Target, a DUF4377 domain-containing protein: MKAFLPTICLMFLTLFSSQAQTAAAPATNPFPSISTLTGWASLNNQSQFDIAIRAVGFKFEVKEPSEGSTAYTYIRKVTVNEVNYTDRIVYRITNNNSASIISLVTASTDLVSLYTPQLSTFKNNNCKTEMSKDKNTTCACYESVNFAIDLCDERVKLTMGDGNKYFVSVAKK

Starting design, a minibinder of 71 residues: MTEKQRKRRKKIVKKLFRQQYKKAVKGRTLDELSKKEFIELLKFFFLRWFKTMNADSEEEVEEIEELVQKL

The site lay mostly on the target's β-strands, where hydrophobic V90, I101, V105 and F167 sat among polar and charged residues such as R92, T94, D150 and E154. The binder laid its second helix across this surface, while its first helix and the following loop reached target S66, E67, G68 and N96. All structures and outcomes here are computational predictions; none came from an assay. Each variant was built on and compared with the parent sequence, meaning the best design up to that point.

## Variant 1: D56P

D56P ranked far worse than the starting design and was dropped. Binder D56, in the loop after helix 2, had only grazed target V156 and K157, so its contacts did not explain why the variant could not be placed reliably. Proline restricts the backbone and may have distorted the loop.

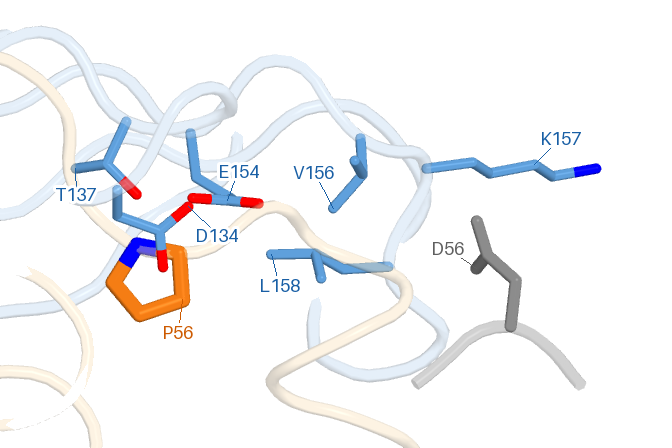
D56P laid onto the parent's pose, with the old side chain in gray, the new one in orange and target residues, including V156 and K157, in blue. The close-ups each come from a single predicted structure, whose polar contacts are dashed; the description keeps to bonds found in a majority of the models.

## Variant 2: F46N

F46N was predicted to diminish binding and was not kept. In binder helix 2, F46 had rested against target V90, S103, V105 and F167. Asparagine instead hydrogen-bonded to target R92 and S103. Binder K10 and W49 gained contacts, but binder F50 lost its packing against target E154 and F167. The new polar bonds apparently did not make up for the lost hydrophobic burial.

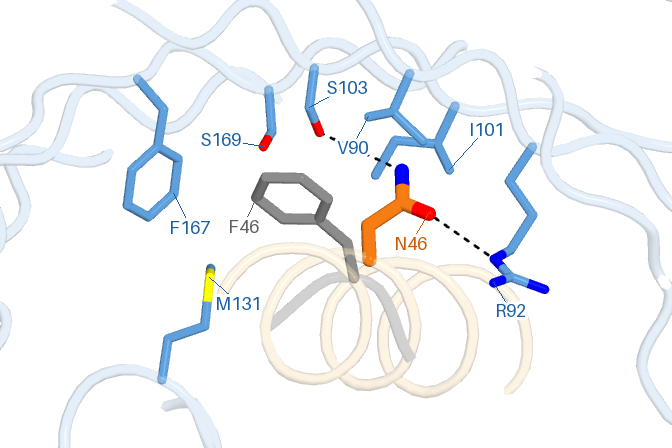
F46N with target residues including V90, R92, S103 and F167.

## Variant 3: R18K

R18K outperformed the starting design in silico and became the parent sequence. In binder helix 1, arginine had both packed against target E67 and formed a salt bridge with it, whereas lysine kept only the packing. Binder K35 also lost its hydrogen bond to the backbone of target K173. These losses offered no explanation for the improvement.

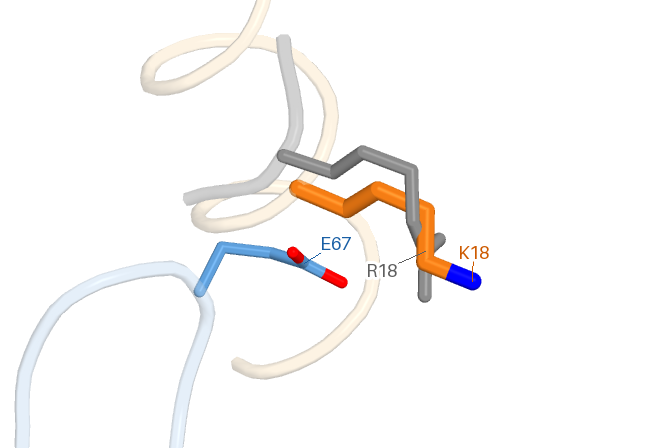
R18K beside target E67.

## Variant 4: F46L

F46L was predicted to be severely damaging, so the parent sequence stood. There, binder F46 touched target V90, S103, V105, M131 and F167; with leucine, no dependable binding arrangement emerged. Leucine is hydrophobic but smaller and lacks a flat ring, which suggested that hydrophobicity alone was not enough for this patch.

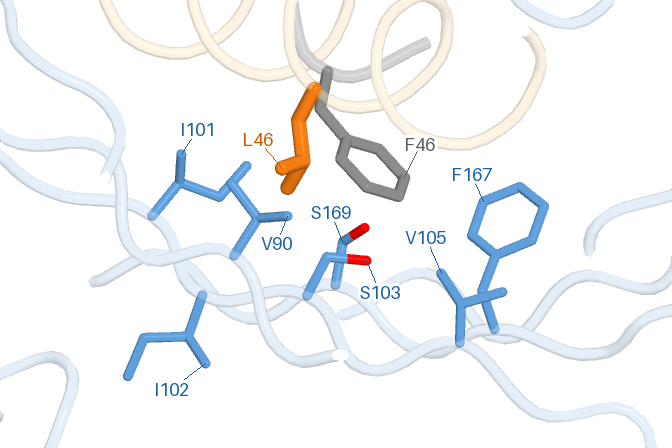
F46L with target residues including V90, S103, V105 and F167.

## Variant 5: L30D

L30D underperformed by a wide margin in silico and was discarded. Binder L30, in the loop between the first two helices, had leaned on target N96, and the variant's position on the target was uncertain. Aspartate is short, charged and costly to shield from water, so it may have been unable to fill leucine's place.

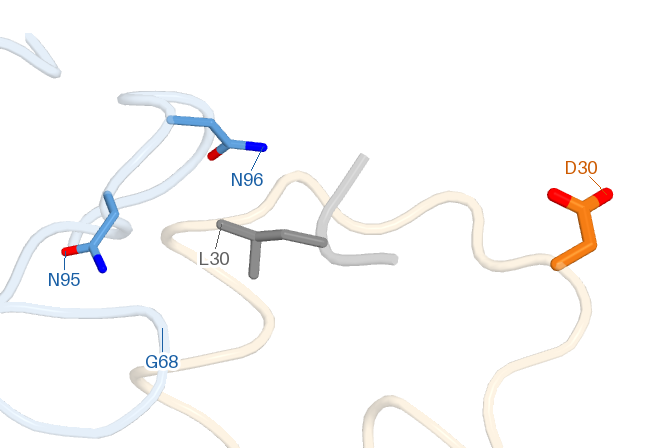
L30D laid onto the parent's pose, with target G68, N95 and N96.

## Variant 6: F46V

With F46V, the design ranked far worse, and phenylalanine stayed. The variant gave no reliable complex. Valine probably fell short of spanning target V90, V105, M131 and F167 as the ring had, and its branching close to the backbone also makes it less comfortable in a helix.

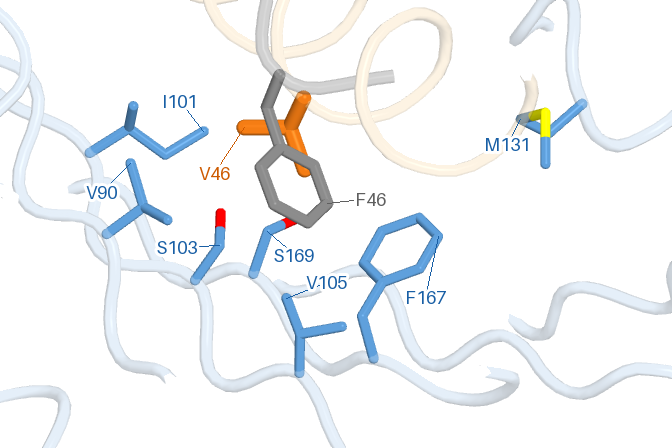
F46V with target residues including V90, V105, M131 and F167.

## Variant 7: F46Y

F46Y was predicted to diminish binding sharply and was rejected. Tyrosine preserved the binder's ring and added only a hydroxyl, yet the binding geometry became uncertain. That hydroxyl may have lacked room or a partner near target V105 and F167. Since asparagine, leucine and valine had also fallen behind, the patch seemed to favor phenylalanine's particular size, shape and nonpolar character.

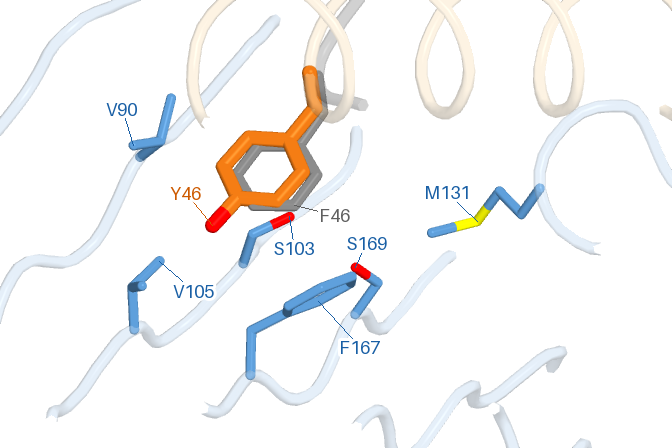
F46Y with target residues including S103, V105 and F167.

## Variant 8: F45Y/W49N

The pair F45Y/W49N was predicted to be highly damaging and was not carried forward. In binder helix 2, F45 had lain against target R92 and W49 against target V90, but the variant had no trustworthy placement. Losing tryptophan's broad surface was a plausible cause, although neither mutation was tested alone.

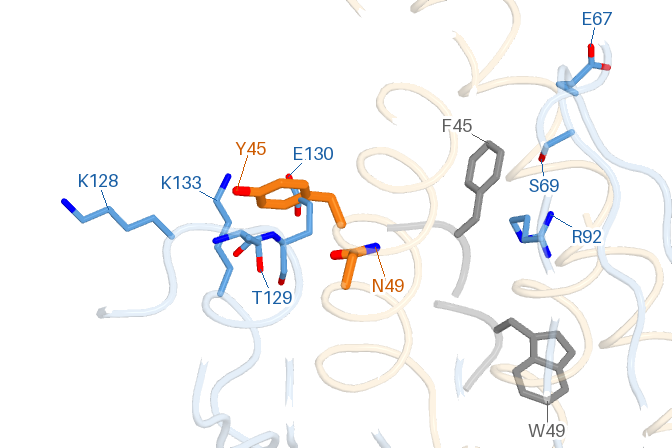
F45Y/W49N laid onto the parent's pose, with target residues including E67, S69 and R92.

## Variant 9: K10N

K10N ranked far worse, leaving the parent sequence unchanged. There, K10 of binder helix 1 formed a salt bridge with target E64. Asparagine is shorter and neutral, and the variant could not be positioned with confidence. The charge pair may have helped hold helix 1 against the site.

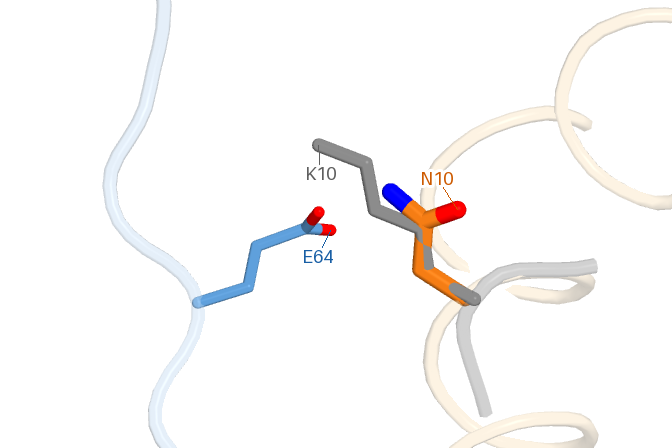
K10N beside target E64.

## Variant 10: L42P

L42P greatly underperformed in silico and was dropped. Binder L42 had nestled among target R92, T94, A99, S100 and I101, and no reliable complex was obtained with proline. Proline lacks the amide hydrogen needed for helical hydrogen bonding, so it probably disrupted helix 2 as well as removing leucine's packing.

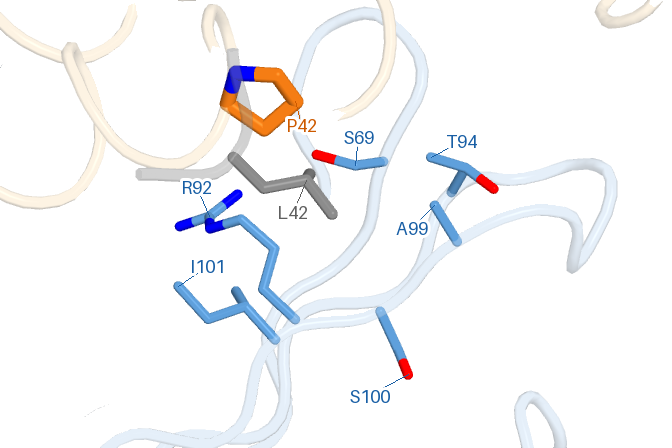
L42P laid onto the parent's pose, with target residues including R92, T94, A99 and I101.

## Variant 11: K35W

K35W was predicted to be tolerated, ranking about level, and was not adopted. Binder K35, early in helix 2, had touched target K173. Tryptophan kept that contact, packed against target K172 and hydrogen-bonded to its backbone. Elsewhere, binder D56 gained a salt bridge with target K165, but binder I39 lost contact with target K173 and binder E60 approached the like-charged target E154. The gains and losses may have cancelled.

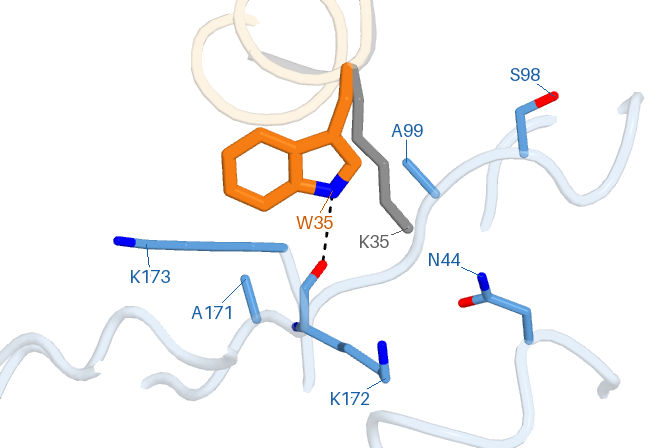
K35W with target residues including K172 and K173.

## Variant 12: F38Q

F38Q was predicted to boost binding greatly and joined R18K in the parent sequence. In binder helix 2, F38 had rested on target T94 and A99. Glutamine still packed against T94 and now hydrogen-bonded to it, while binder L30 gained contacts with target G68, T94 and N95. A slender amide probably suited this polar edge of the site better than a bulky ring, and may have let the binder's loop settle closer.

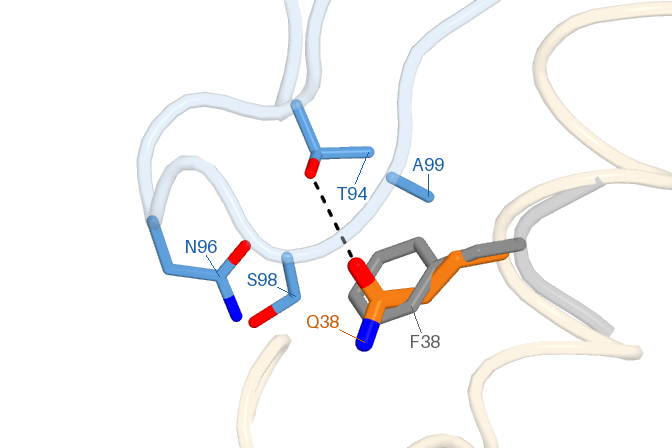
F38Q with target T94, N96, S98 and A99.

## Variant 13: F44M/R48I

Together, F44M/R48I were predicted to be advantageous, and both entered the parent sequence. In binder helix 2, F44 had touched target E130, whereas methionine made no lasting target contact. Binder position 48 went from brushing target E130 to brushing M131. Binder K51 and V68 newly packed against target M131, so the benefit may have come indirectly from a better fit around that methionine. Neither mutation could be credited alone.

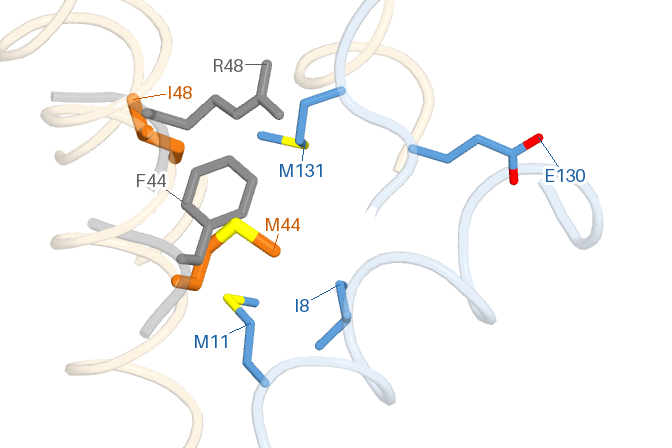
F44M/R48I with target I8, M11, E130 and M131.

## Variant 14: E63F

E63F ranked about the same as the parent sequence and was not kept. In binder helix 3, E63 had no persistent target contact, and phenylalanine only skimmed target D134. The ring apparently buried too little surface to matter.

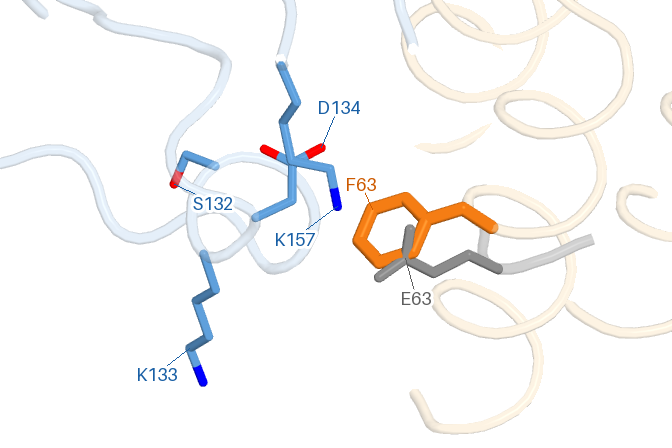
E63F with target S132, K133, D134 and K157.

## Variant 15: E63D/K70I

E63D/K70I performed on a par with the parent sequence in silico and did not replace it. Neither position in binder helix 3 engaged the target steadily before or after mutation, which probably explained why shortening one side chain and removing the other's charge had little net effect.

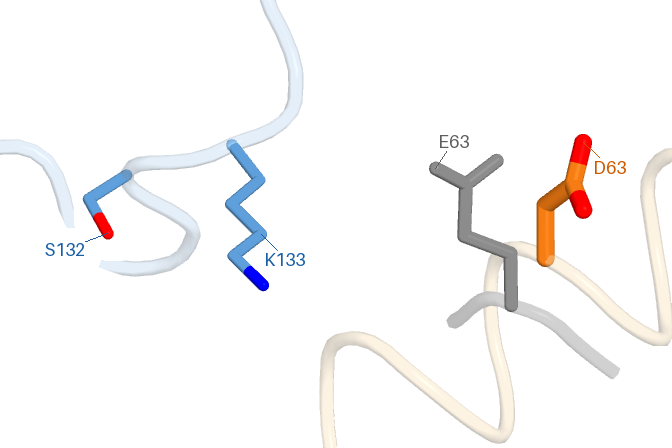
E63D with target S132 and K133.

## Variant 16: E40V

E40V was predicted to be neutral, and glutamate was retained. Although binder position 40 belonged to helix 2, neither side chain made sustained contact with the target. Neighbors in a helix point in different directions, so a residue can sit beside the binding face without joining it.

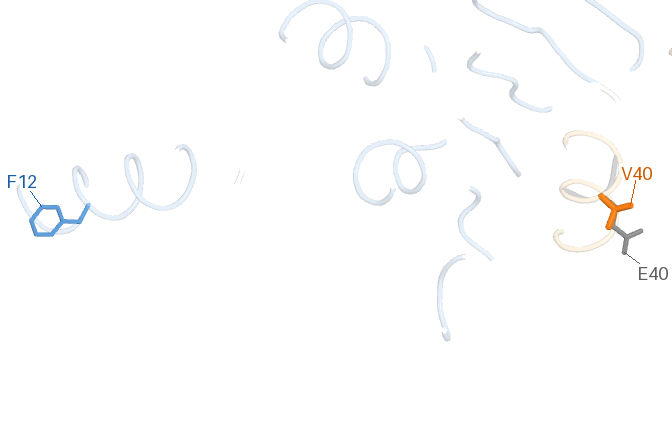
E40V with target F12.

## Variant 17: K35N

K35N left the ranking essentially unchanged and was not adopted. The binder traded lysine's packing on target K173 for glancing contacts with target S98, A99, K172 and K173. Binder Q38 gained a hydrogen bond to target S98 and packing on A99, without evident benefit. With lysine, tryptophan and asparagine all faring similarly, binder position 35 appeared permissive.

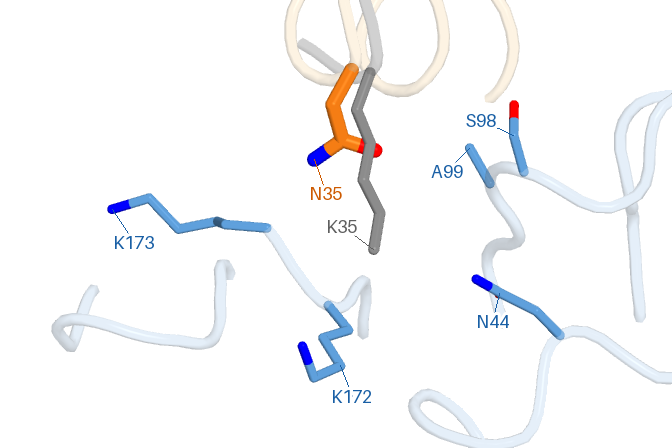
K35N with target residues including S98, A99, K172 and K173.

## The best design and what the target favored

The best design was variant 13, which carried R18K/F38Q/F44M/R48I: MTEKQRKRRKKIVKKLFKQQYKKAVKGRTLDELSKKEQIELLKMFFLIWFKTMNADSEEEVEEIEELVQKL

It ranked far better than the starting design, and its interface was predicted with confidence.

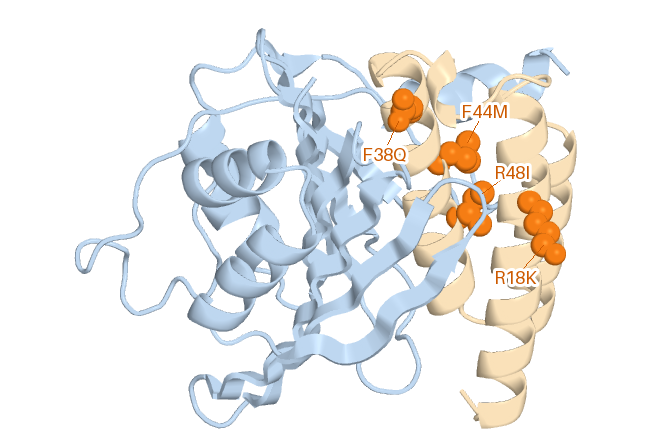
The whole final complex, with the target in pale blue, the binder in pale orange and the side chains changed by R18K/F38Q/F44M/R48I as orange spheres.

The predictions favored a binder whose second helix presented a hydrophobic face to the target's strands. The clearest preference was for phenylalanine at binder position 46, against target S103, V105 and F167. Binder L42 covered the region around target A99 and I101, while binder F45 and W49, tested only as a pair, met target R92 and V90. Binder I39, L47 and F50 extended this face, and binder K43 and K51 formed salt bridges with target D150 and E154, though these positions were never varied.

Around that core, the predictions favored a hydrogen-bonding glutamine at binder position 38 beside target T94, leucine at binder position 30 against target N96, and lysine at binder positions 10 and 18. The binder pair M44 and I48 was also preferred, perhaps for improving packing around target M131. Binder positions 35, 40, 63 and 70 accepted the mutations tried without gaining from them.

The changes to avoid, by these predictions, were replacing binder F46 even with a close relative, making F45 and W49 more polar together, putting aspartate at position 30, exchanging K10 for neutral asparagine, and introducing proline at position 42 or 56.